# Antibody Fv variants against a Bradyrhizobium DUF982 protein

The target is a DUF982 domain-containing protein from Bradyrhizobium: MGWSAPFDTPIALPGRRELVTLRDAGAYIAALPTATQHRTEWQAAAEALLLVAEGGGDPMLARIGMMRALNAGKPAPVAEPRRKRARTYRLIR

The starting Fv, with its heavy chain (HC) and light chain (LC) each numbered sequentially: VH: EVQLVQSGAEVKKPGASVKVSCKASGYTIRDYGTHWVRQAPGQGLEWIGGIFLLFEYTKYRQKFQGRVTMTADTSTSTVYMELSSLRSEDTAVYYCARIKWLDLDGNDDDHLKVWGQGTLVTVSS VL: DVQVTQSPSSLSASVGDRVTITCRSSQSIDPSDPTSFISWYLHKPGKAPQLLIYEHTERASGVPDRFSGSGSGTDFTLTISSLQPEDFATYYCMQRGEYSATFGQGTKVEIK

Computed backbone of the complex, before any changes:
């Protein structure tokens, strides 16, 4: 229910830390450096998180956004030809 | 213009509680975190905790856990910090400060740049 | 808990001097954790703290370019390349992680 909703599987972070709920993901994004928060993938993660937590969407959408953003700074996977770009979700303004 | 205006100085006896207010203008407090920091006489800055209204999330430094409560009232754009079981070592100037936590519009680069003016809390017998 | 120690505790300097302040964290900052970083603040009596440097090296908006931050791991440095009259203040480093923030004890920069 809302920000207390858990992810189907906790999101693992370096140092044995985990993001268990949507609230945990929100707090993580809030702690990011300003430049990182402004990156396209983190903006998309934040939009998906808000949509799910406030609008009642599927927590998996928020999880996908978070994982895409967490992986964006890493080298592209070798031999991963079938991976498609993640769809960007935006709030109605 | 973005501002944080805090409540006035307080004098309290040991064992009492104090509730300091931090009224925001120029922004929506739901969209930002608010942190509380204090400075006791002759000491450095000490982080107390923060409230992130959007996620309904509050985090306190461990030494204050059980004695501090942070709340907000969006209708008055005011954040509160209540500290109970006051001791003389709680005498300090208490500051509120905002932090960007989620920026969907891309225009806000505040990162503990906006601070309240401070509230002196004196605890004495 | 992470502890942060500044050096020196105080210093005397003249206008135009180069000033260097160091900050040492009790734990190495993990470069893979984007939520753990060092910031630097200026604090004058009777005023709220002012952000100078965030994310180790990034100058906050409106901060003169004579202020710079550097360092990695456990050791971080604030440098003021040419001290100005308005720079006499107490400087704090702050380490932020996802669970808490910790200020150093401060470095007072006084006029000589």
């Amino acid at each position: 229910m809302g920000w207390s909703a858990p992810f189907d599987t906790p999101i693992a972070l370096p140092g044995r830390r985990e993001l268990v709920t949507l609230r945990d993901a929100g707090a993580y994004i809030a702690a990011l450096p300003t430049a990182t928060q402004h990156r396209t993938e983190w903006q998309a993660a934040a939009e998906a998180l808000l949509l799910v937590a406030e609008g009642g969407g599927d927590p998996m959408l928020a999880r996908i956004g978070m994982m895409r953003a967490l992986n964006a700074g890493k080298p592209a996977p070798v031999a991963e030809p079938r991976r498609k770009r993640a769809r960007t979700y935006r709030l109605i303004r | 213009e973005v501002q944080l205006v805090q409540s006035g100085a307080e004098v309290k006896k040991p064992g009492a509680s104090v509730k300091v207010s931090c009224k925001a203008s120029g922004y929506t407090i739901r969209d930002y975190g608010t942190h509380w920091v204090r400075q006791a006489p002759g000491q450095g800055l000490e982080w107390i905790g923060g409230i992130f209204l959007l996620f309904e999330y509050t985090k306190y430094r461990q030494k204050f856990q059980g004695r501090v409560t942070m709340t907000a009232d969006t209708s008055t754009s005011t954040v509160y910090m209540e500290l109970s079981s006051l001791r003389s070592e709680d005498t300090a100037v208490y500051y509120c400060a905002r932090i960007k936590w989620l920026d969907l519009d891309g225009n806000d680069d505040d990162h503990l740049k906006v601070w309240g003016q401070g509230t002196l809390v004196t605890v004495s017998s | 808990d992470v502890q942060v120690t500044q050096s020196p505790s105080s210093l005397s300097a003249s206008v135009g001097d180069r000033v260097t302040i160091t900050c040492r964290s009790s734990q190495s900052i993990d470069p893979s954790d984007p939520t753990s970083f060092i910031s630097w603040y200026l604090h004058k009596p009777g005023k709220a703290p002012q952000l100078l440097i965030y994310e180790h090296t990034e100058r906050a908006s409106g901060v003169p370019d004579r202020f710079s931050g550097s360092g990695s791991g456990t050791d971080f440095t604030l440098t003021i390349s040419s001290l100005q009259p308005e720079d006499f203040a107490t400087y704090y480093c702050m380490q932020r992680g996802e669970y808490s923030a910790t200020f150093g004890q401060g470095t007072k920069v006084e006029i000589k």

All structures and binding changes here come from a computational model that evaluates predicted interfaces, and none is measured.

## The interface rim and HC CDR2

The first candidate is HC G106A + LC D30E. HC Gly106 only grazes target His38, as LC Asp30 does target Pro14. The predicted effect is neutral, so the starting design remains the running best. Neither replacement makes a lasting contact, which suggests that these positions contribute little in this pose.

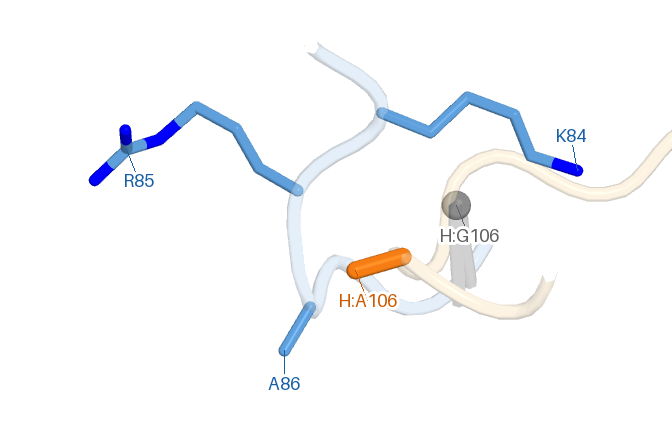
HC G106A near target Lys84, Arg85 and Ala86, with the old binder overlaid on the new pose, the old side chain gray, the new one orange and target residues blue. Throughout, dashed lines are the polar contacts of just the one model drawn; the text goes by what most predictions agree on, which may be fewer bonds.

Next is HC E56Q + LC Y99W. HC Glu56 holds target Arg23 through a salt bridge and a backbone hydrogen bond, while LC Tyr99 has no consistent partner. Predicted binding is about unchanged, and the pair is dropped. The pose shifts, with LC Trp99 lying against target Ala27 and Ala30 and HC Gln56 just brushing target Met1 and Arg23. The added packing may offset the lost charge pair.

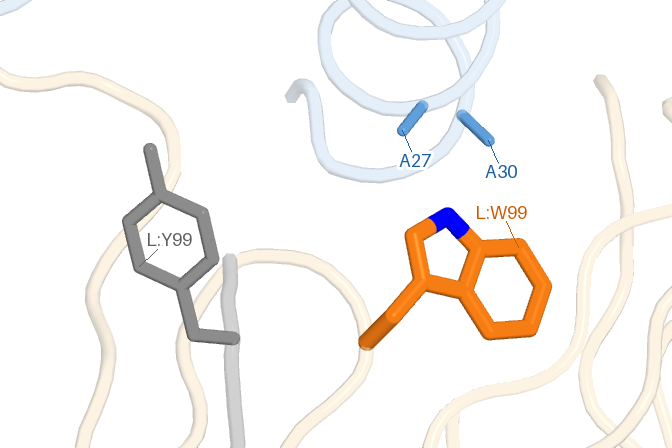
LC Y99W beside target Ala27 and Ala30, with the old binder overlaid on the new pose.

In HC R30F + F55R, the original Arg30 forms a salt bridge with target Glu54. HC Phe55 covers target Trp3, Arg23, Gly26, Ala27 and Ala30, with a backbone hydrogen bond to Arg23. The predicted effect is strongly negative, and neither edit is kept. The binder can no longer be placed reliably. Losing the salt bridge could explain this, as could putting a positive charge on a largely nonpolar patch beside target Arg23.

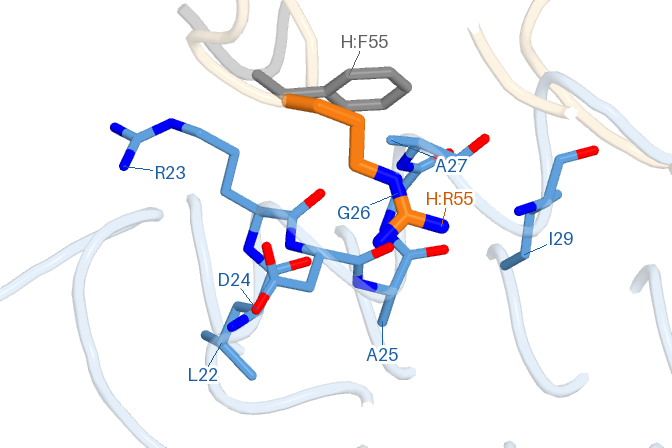
HC F55R overlaid on the earlier design's pose, near target Arg23, Gly26 and Ala27.

## Polar contacts along the target's helices and loops

HC H111L replaces a histidine that only skims target Thr34. The predicted effect is negligible, leaving the running best in place. HC Leu111 finds no regular partner. Nearby, HC Trp101 reaches target Ala46 and HC Asp103 reaches target Thr34 and Gln37, but these additions bring no evident benefit.

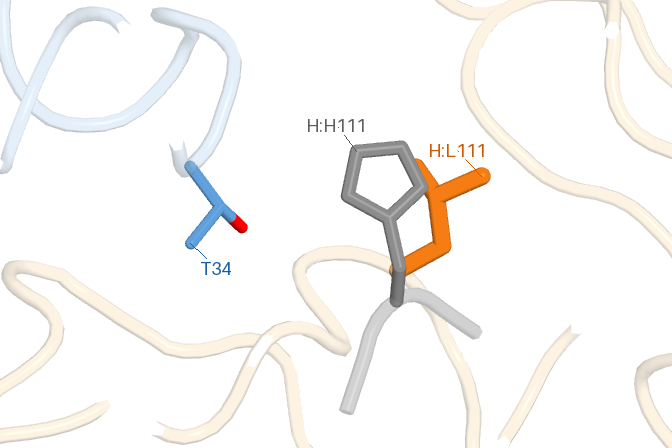
HC H111L beside target Thr34.

LC D33G removes an aspartate that pairs with target Arg17. This candidate is predicted to be neutral and is set aside. The salt bridge goes, along with the hydrogen bond from LC Arg96 to target Ala31, while LC Glu55 engages target Thr34 more fully. Either the changes balance or the bridge is worth little, as is common for charge pairs exposed to water.

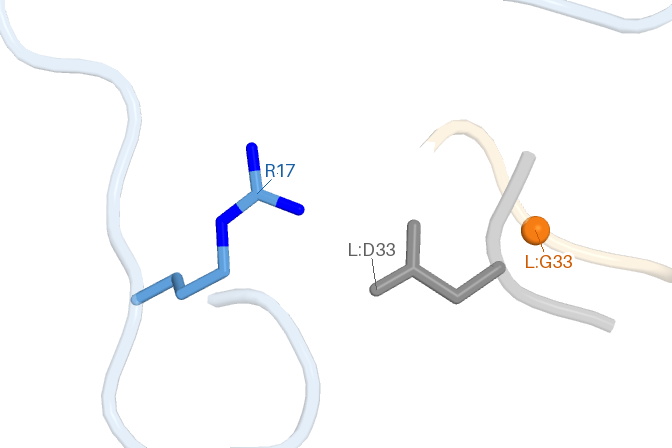
LC D33G next to target Arg17.

LC E98D shortens another salt-bridge partner of target Arg17. Predicted binding holds level, and glutamate stays. The shorter acid still reaches the arginine, which probably explains the tolerance. Elsewhere, HC CDR3 gains backbone hydrogen bonds to target Gln37 and His38, and HC Leu54 loses touch with target Leu50.

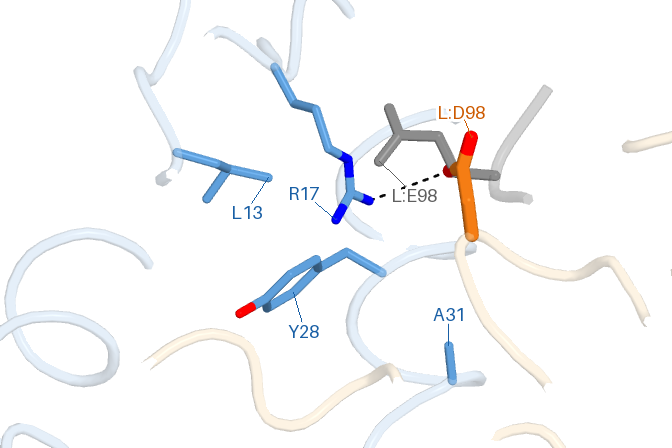
LC E98D among target Leu13, Arg17, Tyr28 and Ala31.

LC R96I replaces an arginine that rests against target Ala31 and hydrogen-bonds to its backbone. The model predicts no appreciable effect, so the starting design is still the running best. LC Ile96 makes no stable contact, but the pose moves and HC Asp103 and Gly106 gain backbone hydrogen bonds to target Gln37 and His38, respectively. These may compensate for the loss.

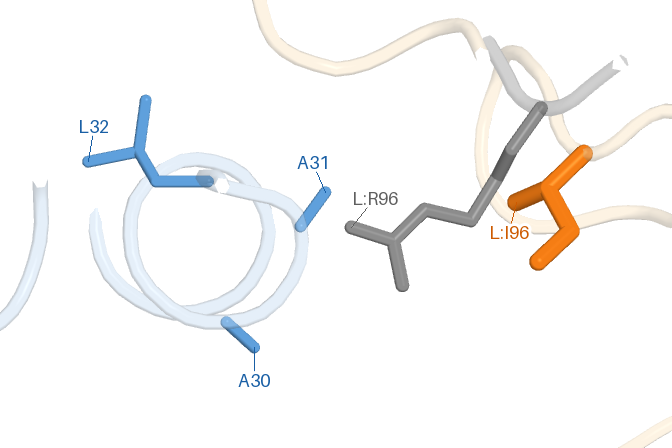
LC R96I near target Ala30, Ala31 and Leu32.

## HC CDR2 and CDR3

HC Y57E + D110N changes both loops. HC Tyr57 lies against target Arg23 and Ala27, whereas HC Asp110 has no settled contact. The predicted effect is positive, and both edits enter the running best.

HC Glu57 now lies along target Arg23 and takes over the salt bridge from HC Glu56. HC Asn110 hydrogen-bonds to target Thr34 and the backbone of Ala30 and Leu32, plausibly because an amide can donate to carbonyls where a carboxylate cannot. The LC also rearranges: its Thr35 bonds to target Arg17 as its Asp33 lets go. Either edit could account for the gain.

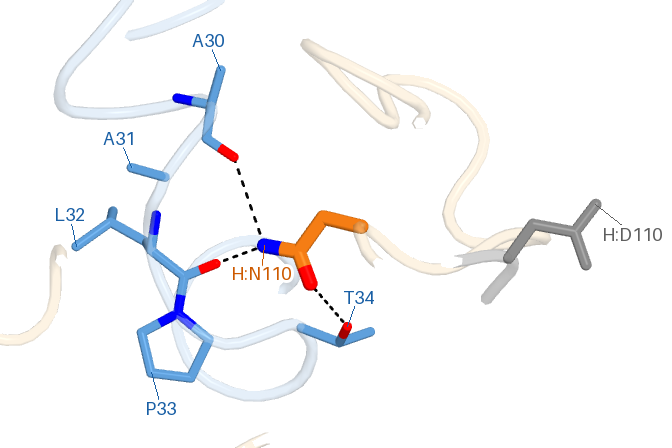
HC D110N along target Ala30 through Thr34, with the old binder overlaid on the new pose.

HC D103Q alters an aspartate that sits against target His38, hydrogen-bonds to it, and makes backbone hydrogen bonds to target Gln37 and Gln43. The edit has a positive predicted effect and is carried forward. HC Gln103 merely brushes target Leu50, while HC Leu104 settles against target Gln37 and HC Trp101 loses its bond there. The contacts do not readily explain the gain, though removing a charge may make the loop less costly to bury.

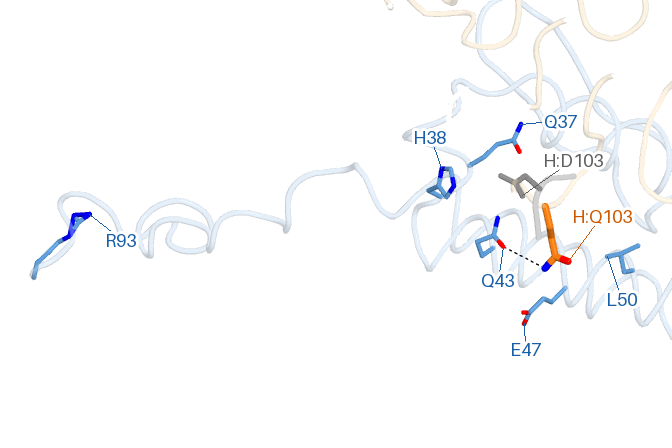
HC D103Q with target Gln37, His38, Gln43 and Leu50.

## The CDR1 loops and neighboring contacts

The next candidate is HC R30K + LC R96T. HC Arg30 pairs with target Glu54, and LC Arg96 contacts target Ala31 and bonds to its backbone. Together the edits have a large negative predicted effect and are discarded. HC Lys30 preserves the salt bridge, whereas LC Thr96 has no stable contact. That points toward the LC edit, although lysine may also be an imperfect substitute.

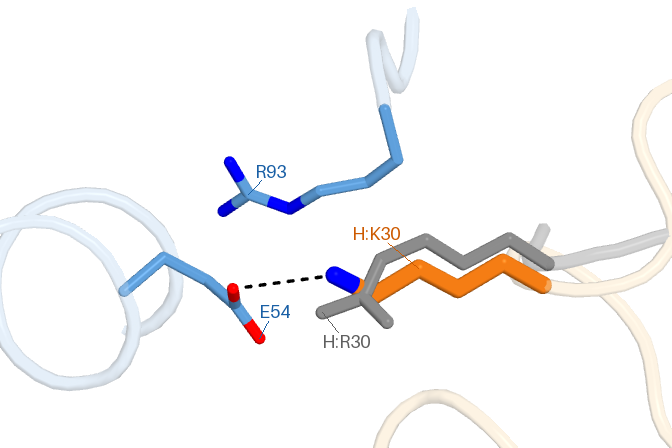
HC R30K with target Glu54 and Arg93.

LC P34L replaces a proline nestled among target Tyr28, Leu32 and Pro33. Here the predicted effect is negative, so proline stays. Leucine touches only target Leu32. The compact ring probably fits this surface better and may also help hold LC CDR1 in shape.

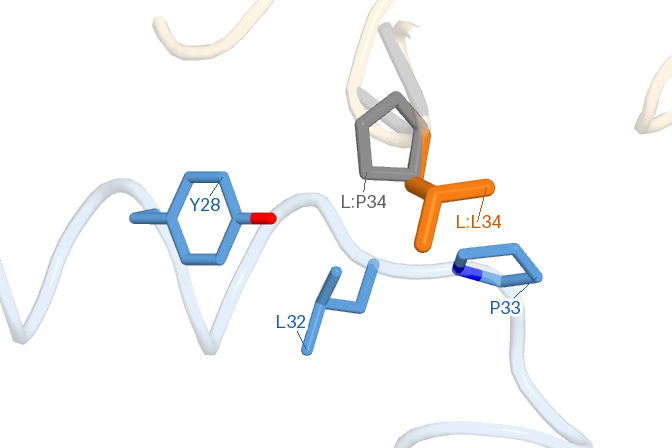
LC P34L beside target Tyr28, Leu32 and Pro33.

In HC L54I + LC S32D, the original leucine contacts target Trp3 and Leu50, with a backbone hydrogen bond to Trp3, and the serine scarcely reaches target Pro14. The pair comes out negative in the prediction and is not kept. HC Ile54 retains the same contacts, and LC Asp32 has no lasting ones, so the contacts leave the decline unexplained. A subtly poorer fit or an unpaired charge could contribute.

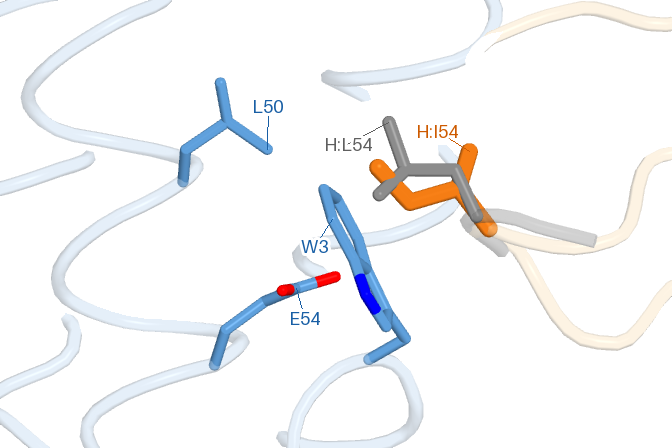
HC L54I among target Trp3, Leu50 and Glu54.

HC K100G + N110D removes a lysine with no regular target partner and reverts the asparagine, which at this stage bonds to the backbone of target Leu32. The predicted effect is negative, and the running best stands. The pose shifts, with neither new residue holding the target. Loss of the amide donor is a plausible cause, but glycine may also change how the loop sits.

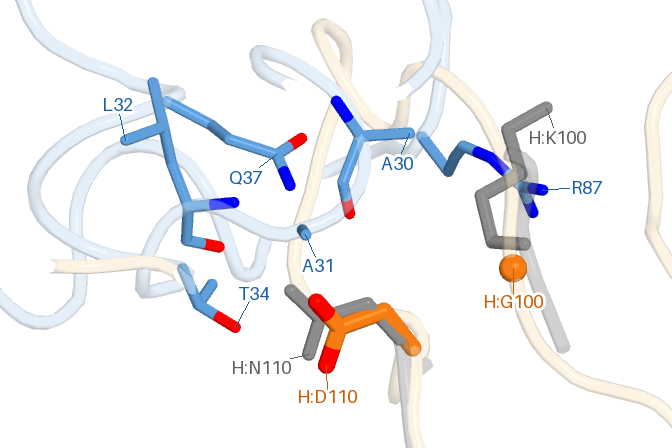
HC K100G + N110D near target Leu32, Thr34 and Gln37, with the old binder overlaid on the new pose.

HC R30D + LC T35F changes the partner of target Glu54 and a threonine that hydrogen-bonds to target Arg17 while touching Tyr28 and Ala31. A sharply negative predicted effect rules this candidate out. The model finds no dependable binding arrangement. Aspartate could repel target Glu54, and phenylalanine may be too bulky for the threonine's site, but the effects cannot be separated.

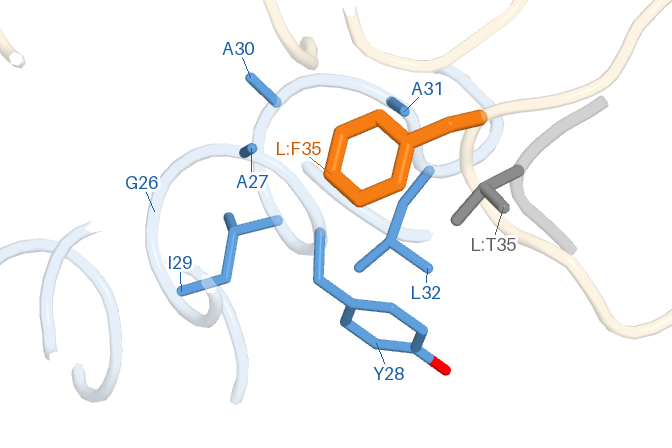
LC T35F overlaid on the earlier design's pose, near target Tyr28, Ala31 and Leu32.

## Around target Ala30 and Ala31

LC R96V changes only the arginine that lies on target Ala31 and bonds to its backbone. Its predicted effect is negative, so arginine is retained. Valine makes no persistent contact, the pose shifts, and HC Asn110 loses its bond to target Leu32, although LC Asp33 regains target Arg17. Since isoleucine is tolerated in the starting design, the cost of losing this arginine seems to depend on the replacement or the surrounding sequence.

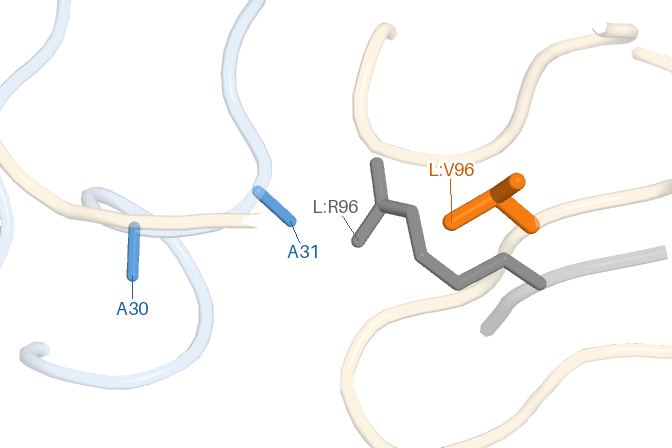
LC R96V beside target Ala30 and Ala31.

HC W101L swaps out a tryptophan that makes only glancing contact with target Ala30. The predicted effect is positive, and this candidate becomes the running best. HC Leu101 sits more fully against that alanine. A smaller hydrophobic side chain probably approaches the helix more easily than the broad indole ring does.

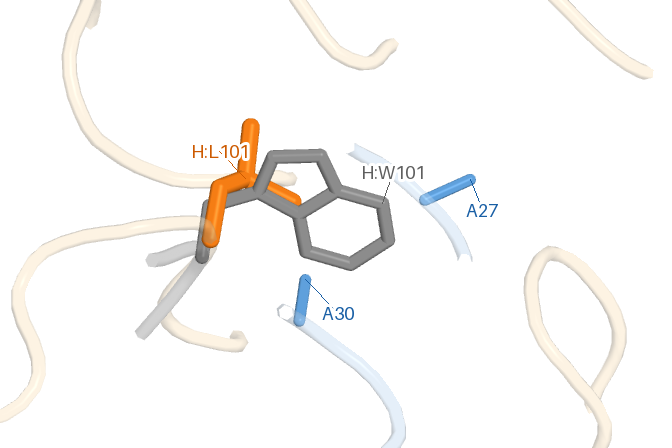
HC W101L near target Ala27 and Ala30.

HC K100G + LC P34L combines edits seen earlier. HC Lys100 now hydrogen-bonds to target Gln37, and LC Pro34 still meets target Tyr28, Leu32 and Pro33. The net predicted effect is neutral, and neither edit is adopted. LC Leu34 again keeps only target Leu32, and HC Gly100 grazes target Ala30. HC Leu54 and Leu102 lose some packing, but HC Gln103 gains backbone hydrogen bonds to target Gln37 and Gln43. A rearranged HC CDR3 may offset the loss of the proline.

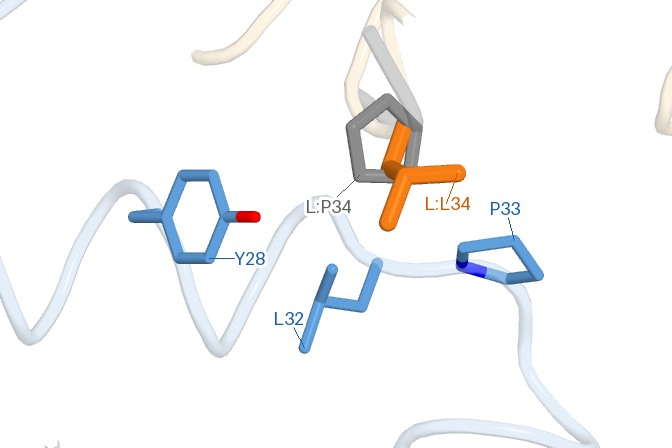
LC P34L with target Tyr28, Leu32 and Pro33.

HC L104F enlarges a leucine that touches target Ile29, Gln37, Gln43 and Ala46 and makes a backbone hydrogen bond to Gln43. Predicted binding hardly moves, so leucine stays. Phenylalanine instead lies against target Ala46, Glu47 and Leu50, while HC Leu102 loses contact with target Trp3. This looks like an even trade of one packing surface for another.

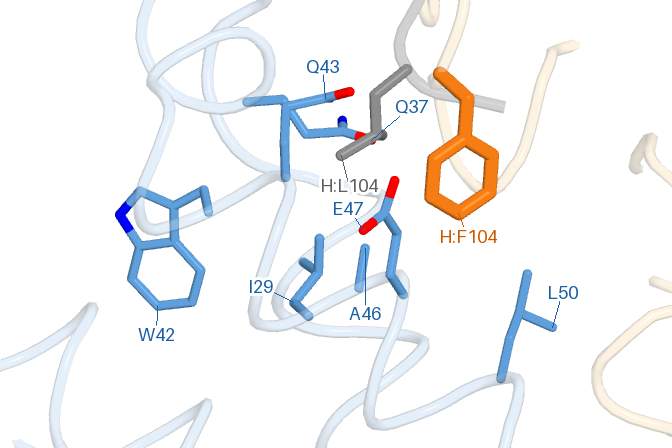
HC L104F among target Ile29, Gln37, Gln43, Ala46, Glu47 and Leu50.

## What the target wants across the interface

The overall best design carries HC Y57E + W101L + D103Q + D110N, and its predicted binding is far better than that of the start. Its sequence is: VH: EVQLVQSGAEVKKPGASVKVSCKASGYTIRDYGTHWVRQAPGQGLEWIGGIFLLFEETKYRQKFQGRVTMTADTSTSTVYMELSSLRSEDTAVYYCARIKLLQLDGNDDNHLKVWGQGTLVTVSS VL: DVQVTQSPSSLSASVGDRVTITCRSSQSIDPSDPTSFISWYLHKPGKAPQLLIYEHTERASGVPDRFSGSGSGTDFTLTISSLQPEDFATYYCMQRGEYSATFGQGTKVEIK

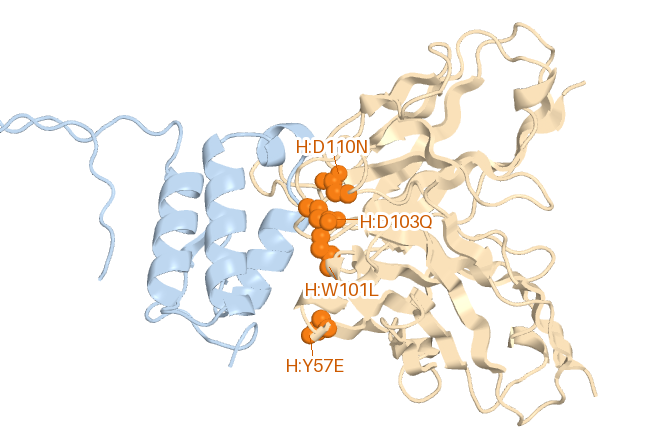
The whole final complex, with the target pale blue, the binder pale orange and side chains that differ from the start shown as orange spheres.

The predictions favor hydrophobic coverage of the target helix face at Gly26, Ala27, Ile29 and Ala30, extending to Trp3, Ala46 and Leu50. In the confidently modelled final interface, HC Phe55 and leucines at HC 54, 101, 102 and 104 provide it. Fit appears to matter more than size: leucine outperforms tryptophan at HC 101, and phenylalanine adds nothing at HC 104. Compact LC Pro34 and Thr35 cover the adjoining target surface around Tyr28 and Leu32.

Around this core, the favored design offers HC Arg30 to target Glu54, an acid at HC 57 to target Arg23, and an acid at LC 98 to target Arg17. Hydrogen-bond donors at HC Asn110 and LC Arg96 meet the target backbone at Leu32 and Ala31. Neutral glutamine is preferred to aspartate at HC 103, despite touching the target less.

The predictions argue against leucine at LC 34 or valine at LC 96 as lone edits. They also suggest caution about replacing HC Arg30, putting a charge at HC 55 or 110, or adding bulk at LC 35, although that evidence comes entirely from paired edits.